Interviewer: The site offers helices that mix greasy leucines and isoleucines with charged and polar side chains. How can an antibody cover the former while satisfying the latter? The target is a response regulator, or perhaps one domain of it, from a Nitrososphaerota archaeon.

Target sequence: MLETLQVLIAEDDVDAVELYRVALEARGHVVTITLDGRECVDVYTKSMQRLEPTNRPSSQPYDAVILDYKMPVVDGLEAAKEIMRLNPQQRIIFVSAYVKETLMDSVRELNQVTELVQKPFEPDLLVDMIEDTSTVSRLGELNQLVSQISIKSGGSPDGSQFEILMQLLKKIQKTGTI

Starting Fv, numbered sequentially along each chain: VH: QVQLQQSGPGLVKPSGTLSLTCAVSGASISSYANYSWVRQSPGRGLEWIGGIDSSGSTYYSPSLKSRVTMSVDQPKNQFSLHLTSVTAADTAVYYCARETLIRSYWGQGTLVTVSS VL: DIQLTQSPSSLSVSVGDRVTITCRASQANLVDIAWYQQKPGKAPKLLLYAVIFQASGVPSRFSGSGSGTDFTLTISSLQPEDFATYYCQHSDELTFFGGGTKVEIK

Computed backbone of the complex, before any changes:
């Protein structure tokens, strides 16, 4: 029996989010759905406030937050910025048709690499990715490289550094995710 | 802090089996790292023997694959090398290693001599 | 199988010299290229990984570059503690080492 995970999703395509919900729930996970970045940040903020009176060290409201990269009102990048300000340890996974742009924006705007999955994908692939917590530790190591870039070059990778980061991310995530 | 401590006999007869063990402290062997054995003949370069990835899959050097076995003892937090049918050509210093994306930890090295 | 051809096999150099060591891979587009330093009687020590990134505690005089099939380790101003043998490595499912470059005092 797999451990029950709490997953927050922000995705404006109602057909896509229904597929994600069904796949996650079929494996016994609890899913909270939001349809844009503003709603997602509001739900996350309320969930953080509810945890504070009962907090133990390292408690989090969600085991993963899934963000569609392009959304109305507040996009995935802006939602990630807000959530990371509230909780720098929150696991965030971007879902994107534009993985190269998403990676570059994450490094430039968030000063770190995040987990990333390329649309289109089978919903079970996303669930497999969420259930694999070993990726979190490997991503932490990859982000030490981002720190070296920030110190030496003022925060923007050049073309060769970007290609290295992309290939390393591809290697640490499940096969087929990007 | 992660440390690797090697053990095993330093003398093996020809045709025998070379057996070495690497004990890992400061990290669980079941975590996300890769574990390997590397050898170096006297005055020569490094030769990778084989490895175990984070999923538990084993991979062996094509030149040694028919004679090599690696295994993990999770309760003891150790991994081991077995190389069969040894000859004088297998005389070398043997190292165990634990590697992540950005870090590499090595055992102290064990000289194994194959001699009649 | 990947072959790594390392050159030169040895160098005779002085303190303060700029040292360049080359590693040529039999396949293009490798990113898992690392460089190791080994002193006599010691295990190898990781210097660089992913072509260009320094391992923790490695002095800034060590740098890496390369793309395609050609990769380079550079020591900008050699120090007395840098006399050692240097190896390039590629590691994926299988791991391959270059033949090594011994850097000796002139």
């Amino acid at each position: 029996m797999l451990e029950t995970l709490q997953v927050l999703i922000a995705e404006d395509d109602v057909d896509a989010v229904e597929l994600y919900r069904v796949a996650l729930e079929a494996r016994g996970h609890v899913v909270t759905i939001t349809l844009d970045g503003r709603e997602c940040v509001d739900v996350y903020t309320k969930s953080m406030q509810r945890l504070e009176p009962t907090n133990r060290p390292s408690s989090q409201p969600y085991d993963a937050v899934i963000l569609d990269y392009k959304m109305p009102v507040v996009d995935g990048l802006e939602a990630a910025k807000e959530i990371m300000r509230l909780n720098p340890q929150q696991r965030i996974i971007f879902v994107s048709a534009y993985v190269k742009e998403t990676l570059m924006d994450s490094v430039r705007e968030l000063n770190q690499v995040t987990e990333l999955v390329q649309k289109p994908f089978e919903p079970d692939l996303l669930v497999d990715m969420i259930e694999d917590t070993s990726t979190v530790s490997r991503l932490g190591e990859l982000n030490q490289l981002v720190s070296q870039i920030s110190i030496k070059s003022g925060g923007s990778p050049d073309g060769s550094q970007f290609e290295i980061l992309m290939q390393l991310l591809k290697k640490i995530q499940k096969t087929g995710t990007i | 802090q992660v440390q690797l401590q090697q053990s095993g006999p330093g003398l093996v007869k020809p045709s025998g089996t070379l057996s070495l063990t690497c004990a890992v402290s400061g990290a669980s062997i079941s975590s996300y790292a890769n574990y390997s054995w590397v050898r170096q003949s006297p005055g020569r370069g490094l030769e990778w023997i084989g490895g175990i990835d984070s999923s538990g899959s084993t991979y062996y050097s094509p030149s040694l694959k028919s004679r090599v076995t690696m295994s993990v003892d999770q309760p003891k937090n150790q991994f081991s090398l077995h190389l069969t049918s040894v000859t004088a050509a297998d005389t070398a210093v043997y190292y165990c290693a634990r590697e992540t994306l950005i870090r590499s930890y090595w055992g102290q090295g064990t000289l194994v001599t194959v001699s009649s | 199988d990947i072959q790594l051809t390392q050159s030169p096999s040895s160098l005779s150099v002085s303190v303060g010299d700029r040292v360049t060591i080359t590693c040529r891979a039999s396949q293009a587009n490798l990113v898992d290229i690392a460089w190791y330093q080994q002193k006599p009687g010691k295990a190898p020590k990781l210097l660089l990984y992913a072509v260009i990134f320094q391992a923790s505690g490695v002095p800034s005089r060590f740098s890496g570059s390369g793309s395609g099939t050609d990769f380079t380790l550079t020591i900008s101003s050699l120090q007395p503690e840098d006399f050692a043998t240097y190896y390039c490595q590629h590691s994926d499912e299988l791991t391959f080492f270059g033949g090594g470059t011994k850097v000796e005092i002139k």

Designer: Every structure and outcome here is computed, and none is measured. I'll label antibody residues VH or VL; unlabelled residues are the target's.

Interviewer: Take VH S54T/L101A first. VH S54 hydrogen-bonds to R138, while VH L101 lies against E141 and L142, its backbone bonding to E141.

Designer: Computed binding goes down sharply, leaving no reliable pose. Alanine probably covers too little surface, though the threonine may contribute.

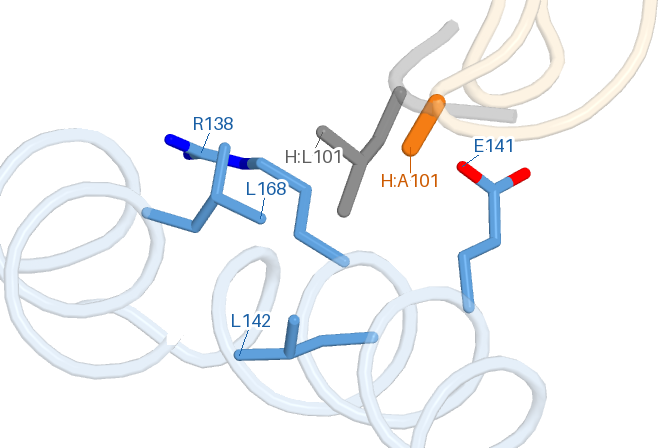
VH L101A beside R138, E141, L142 and L168, with the old side chain gray, the new orange and target residues blue. Only one of the repeated predictions is pictured each time, with dashes for its possible hydrogen bonds; the discussion ignores those that don't recur across predictions.

Interviewer: What about VH T100S, where threonine hydrogen-bonds to E141?

Designer: Predicted binding is about the same, so the baseline, our best design so far, stays. Serine keeps the bond and VL V31 picks up L168. Threonine's methyl seems dispensable.

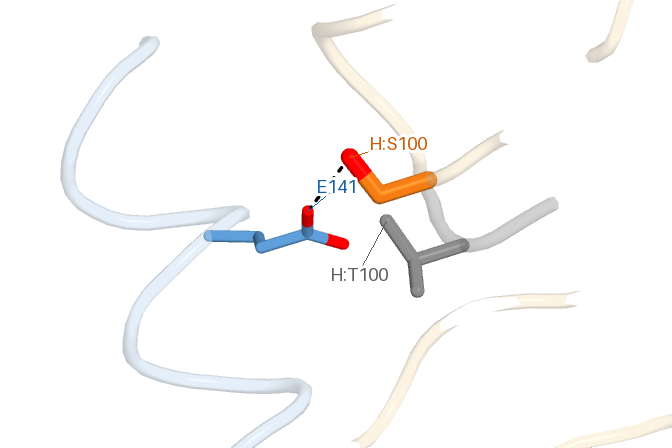
VH T100S beside E141.

Interviewer: VL F53 rests on L145, Q148 and I149. What does VL F53Y do?

Designer: It is predicted to destabilize the complex severely, and the pose becomes uncertain. The added hydroxyl may be crowded or poorly solvated in this greasy spot.

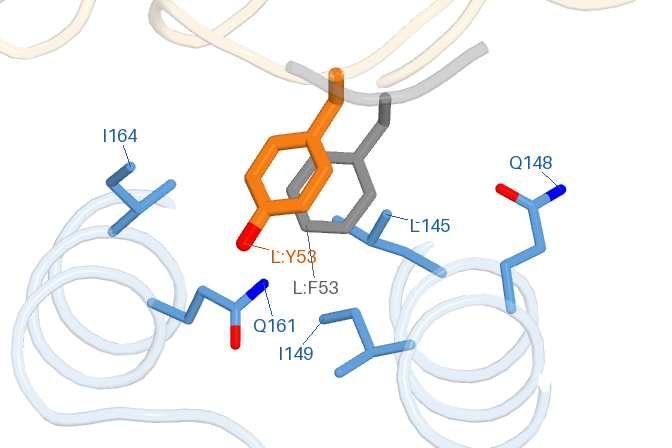
VL F53Y near L145, Q148 and I149.

Interviewer: Next, VH L101I with VL A50T: the leucine on E141 and L142, and an alanine grazing I164 and L168.

Designer: Predicted binding is much weaker, with no dependable pose. Both replacements branch near the backbone, which might fit poorly, but their effects can't be separated.

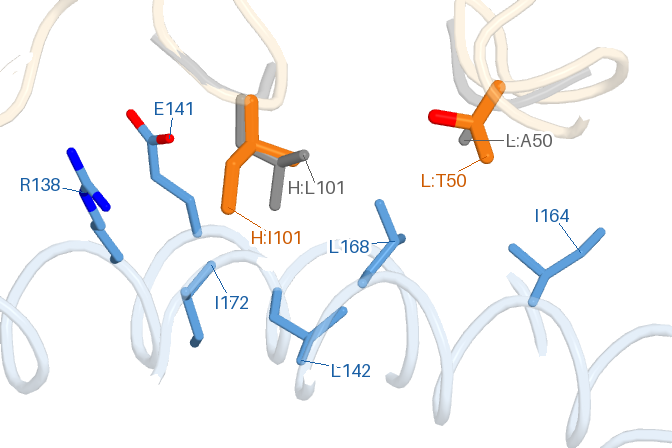
VH L101I and VL A50T with E141, L142, I164 and L168.

Interviewer: And VL I52S/F53N? The isoleucine touches I164, and the ring covers L145, Q148 and I149.

Designer: The pair is predicted to diminish binding greatly, and no clear placement emerges. Small polar groups presumably leave that hydrophobic surface uncovered.

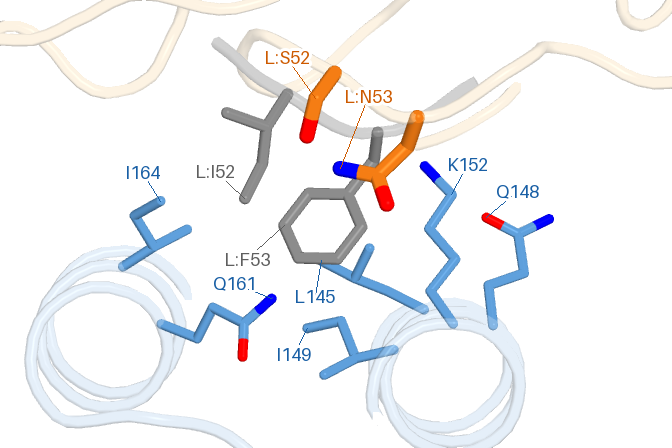
VL I52S/F53N near L145, I149 and I164.

Interviewer: How does VH T100D fare in place of the hydroxyl bonded to E141?

Designer: Computed binding goes down, and the pose is doubtful. Aspartate likely repels the glutamate and cannot normally donate a hydrogen bond.

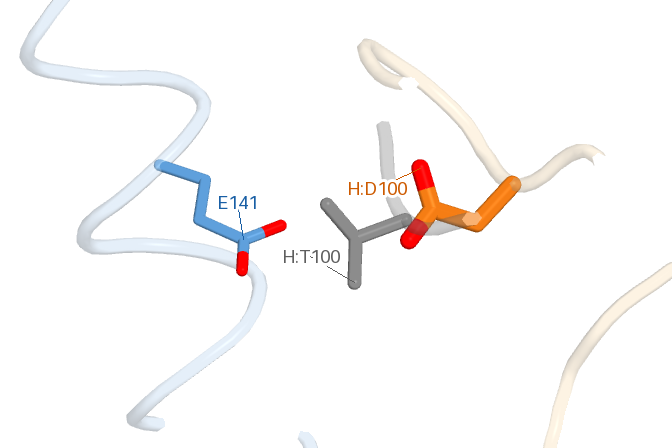
VH T100D beside E141.

Interviewer: And VH T100H, at that same E141 contact?

Designer: Predicted binding is far weaker, without a trustworthy pose. Histidine can donate a hydrogen bond, so I suspect its size or geometry.

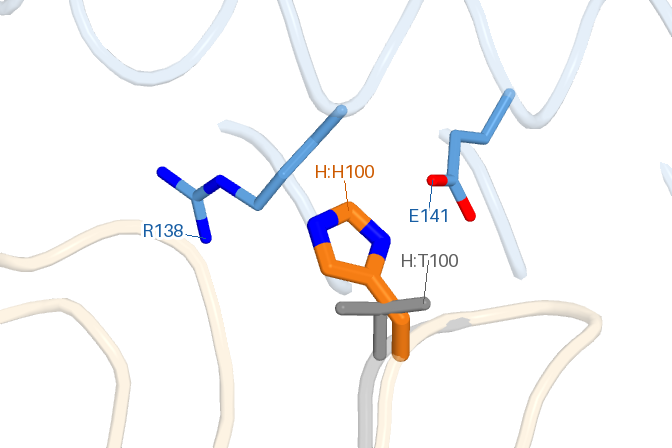
VH T100H near R138 and E141.

Interviewer: Consider VH I102V with VL D92K. The isoleucine meets E141 and Q144; the aspartate forms a salt bridge with K171.

Designer: This is predicted to destabilize the complex badly, leaving its arrangement unresolved. Lysine may repel K171 and valine offers less surface; either could be responsible.

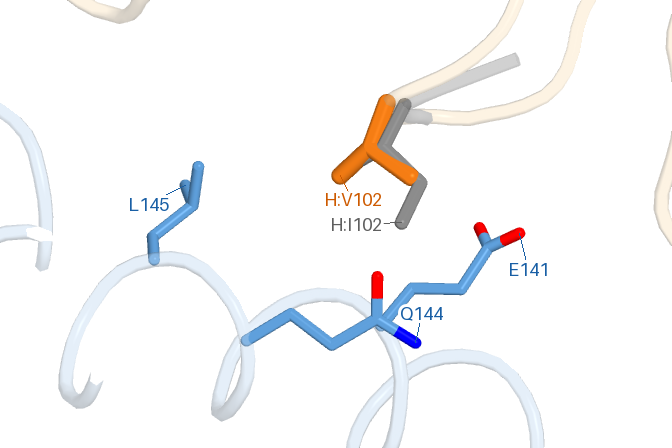
VH I102V with E141, Q144 and L145.

Interviewer: What of VH N34Q/R103N? The asparagine has no lasting target contact, and the arginine only brushes Q144.

Designer: Computed binding goes up, and both mutations enter the baseline. VH Q34 makes no consistent contact and VH N103 grazes E141, while VH Y32 loses S137 and VH S54 loses its bond to R138. These contacts don't explain the gain.

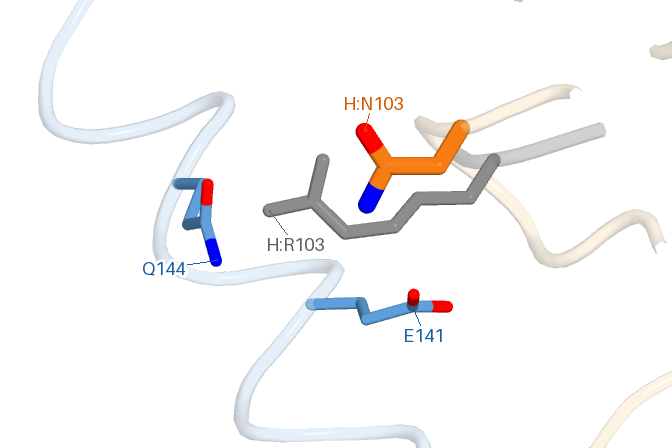
VH R103N near E141 and Q144.

Interviewer: VH I102 still lies against E141 and Q144. What happens with VH I102S?

Designer: Predicted binding is weaker. Serine hydrogen-bonds to Q144, but that apparently doesn't repay the lost packing.

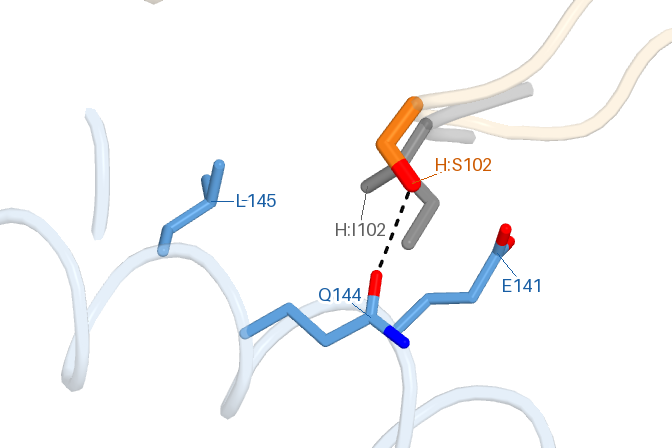
VH I102S with E141, Q144 and L145.

Interviewer: Now VH T100I/L101Y. The threonine bonds to and rests on E141; the leucine contacts E141, L142 and, in this baseline, L168.

Designer: Computed binding goes down steeply, and no pose is convincing. Isoleucine lacks the hydroxyl and tyrosine may be too bulky, though neither is isolated here.

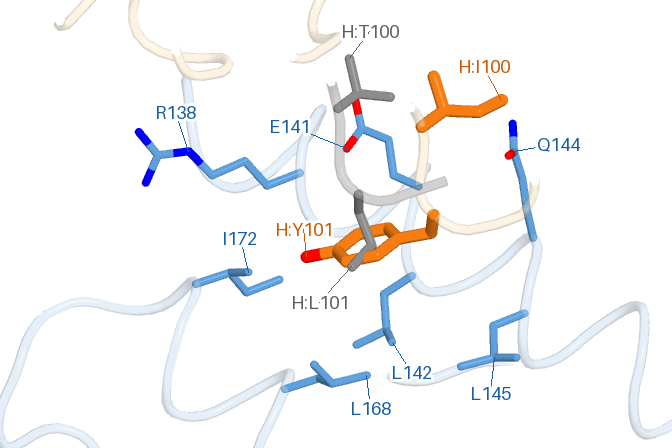
VH T100I/L101Y with E141, L142 and L168.

Interviewer: And VL L30T/A50Y? The leucine has no regular target partner, and the alanine just skims L145, I164 and L168.

Designer: Together they are predicted to boost binding, so both carry forward. VL Y50 settles against L145 and L168, while VL T30 has no stable contact. VH L101 gains I172 and VH I102 gains L145. Meanwhile VL D92 loses its salt bridge to K171, VL D32 its packing there, and VL Y49 a hydrogen bond to Q148. Better hydrophobic coverage plausibly outweighs those losses, but the credit belongs to the pair.

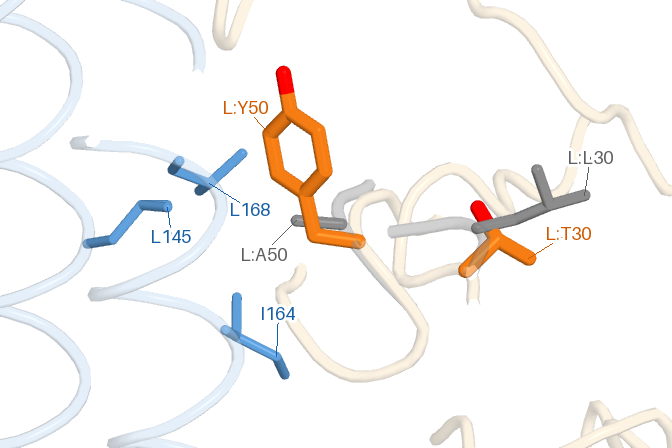
VL L30T/A50Y with L145, I164 and L168.

Interviewer: Take VH I102T with VL S91R. The isoleucine now covers E141, Q144 and L145, and the serine brushes K171.

Designer: Predicted binding is much weaker, and the pose cannot be trusted. Reduced packing, a positive charge near K171, or both could account for it.

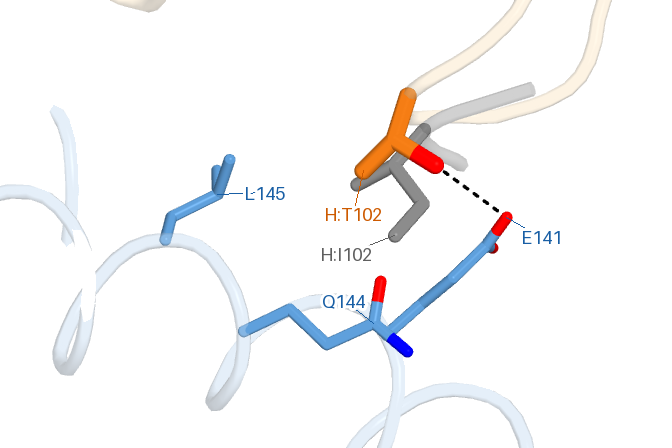
VH I102T with E141, Q144 and L145.

Interviewer: How about VH Y32S with VL D92F? The tyrosine leans on R138, and the aspartate now only grazes K171.

Designer: That design is predicted to diminish binding. VH S32 skims S137, and VL F92 finds no lasting partner. Losing a negative charge near K171 might matter, but the pairing leaves the cause open.

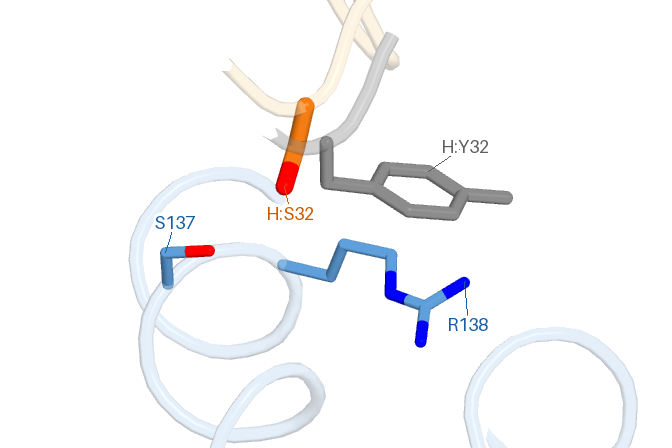
VH Y32S near S137 and R138.

Interviewer: And VH Y32E alone, replacing the ring on R138?

Designer: Computed binding is essentially unchanged, and the baseline stays. Glutamate rests against S134 instead of pairing with R138, so the ring appears replaceable.

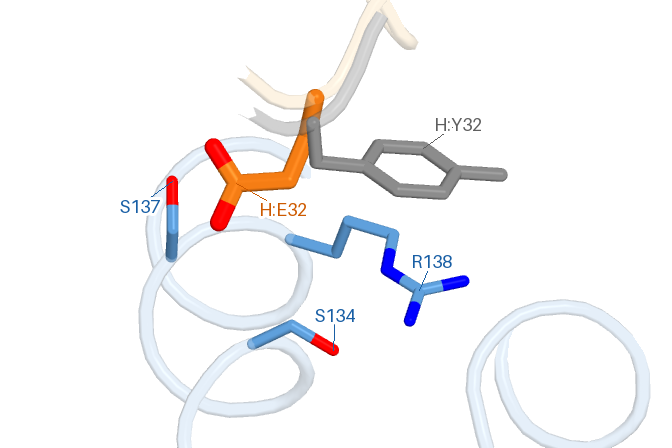
VH Y32E near S134, S137 and R138.

Interviewer: VL Y49, a framework residue, touches L145. What does VL Y49K do?

Designer: It is predicted to stabilize the complex and joins the baseline. The lysine makes no persistent target contact, so the reason is unclear. Relief of crowding beside VL Y50 is only a guess.

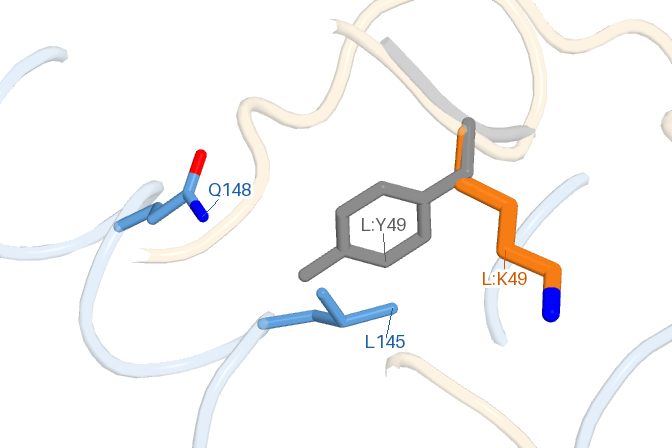
VL Y49K near L145 and Q148.

Interviewer: What about VL Y50H/F53W? The tyrosine covers L145 and L168; the phenylalanine covers L145, Q148, I149 and I164.

Designer: Computed binding goes down. Tryptophan keeps those partners and adds Q161 and L165, while histidine retains L168 but loses L145. The more polar histidine or the bulkier tryptophan may fit less well despite the added contacts.

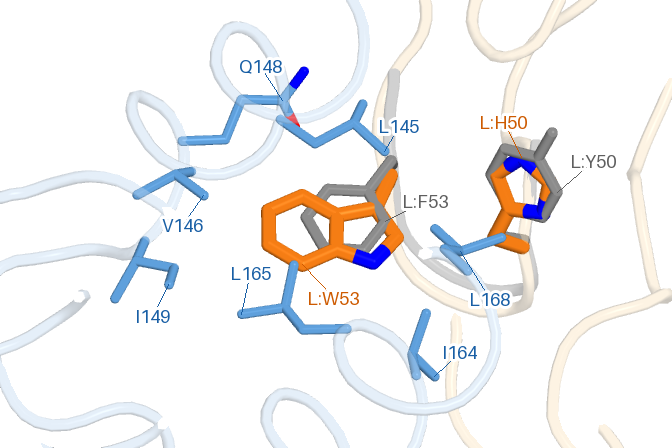
VL Y50H/F53W with L145, I149, I164, L165 and L168.

Interviewer: Which design comes out best overall?

Designer: The one carrying VH N34Q/R103N and VL L30T/Y49K/A50Y. Its predicted binding is far stronger than the start's, with moderate confidence in the interface.

Final sequence: VH: QVQLQQSGPGLVKPSGTLSLTCAVSGASISSYAQYSWVRQSPGRGLEWIGGIDSSGSTYYSPSLKSRVTMSVDQPKNQFSLHLTSVTAADTAVYYCARETLINSYWGQGTLVTVSS VL: DIQLTQSPSSLSVSVGDRVTITCRASQANTVDIAWYQQKPGKAPKLLLKYVIFQASGVPSRFSGSGSGTDFTLTISSLQPEDFATYYCQHSDELTFFGGGTKVEIK

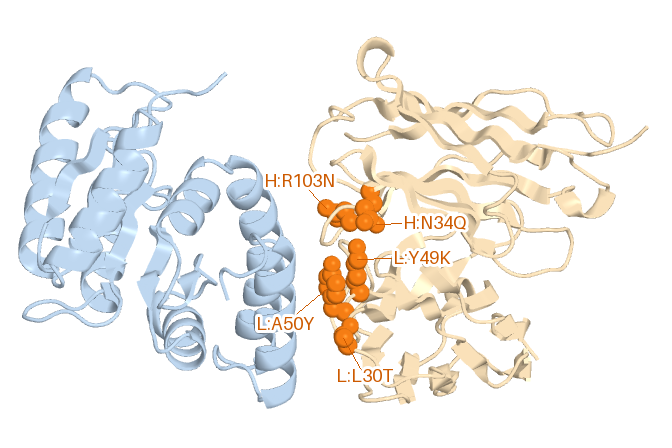
The final complex, with the target pale blue, the binder pale orange and side chains that differ from the start as orange spheres.

Interviewer: So what does this target want from a binder?

Designer: The predictions favor close hydrophobic coverage of its helices: phenylalanine at VL 53 over L145, I149 and I164, and isoleucine at VH 102 against E141, Q144 and L145. The best design also has VL Y50 on L145 and L168, VL I52 on I164, and VH L101 on L142 and I172, though those positions change only in paired mutations.

For E141, they favor a small hydroxyl side chain at VH 100, alongside the backbone bond from VH 101. VL D32 keeps a salt bridge to K171, and the VL Q54 backbone bonds to Q148. Away from steady contact, they favor lysine over tyrosine at VL 49.

They disfavor aspartate or histidine at VH 100, serine at VH 102, tyrosine at VL 53 and, less certainly, added positive charge near K171.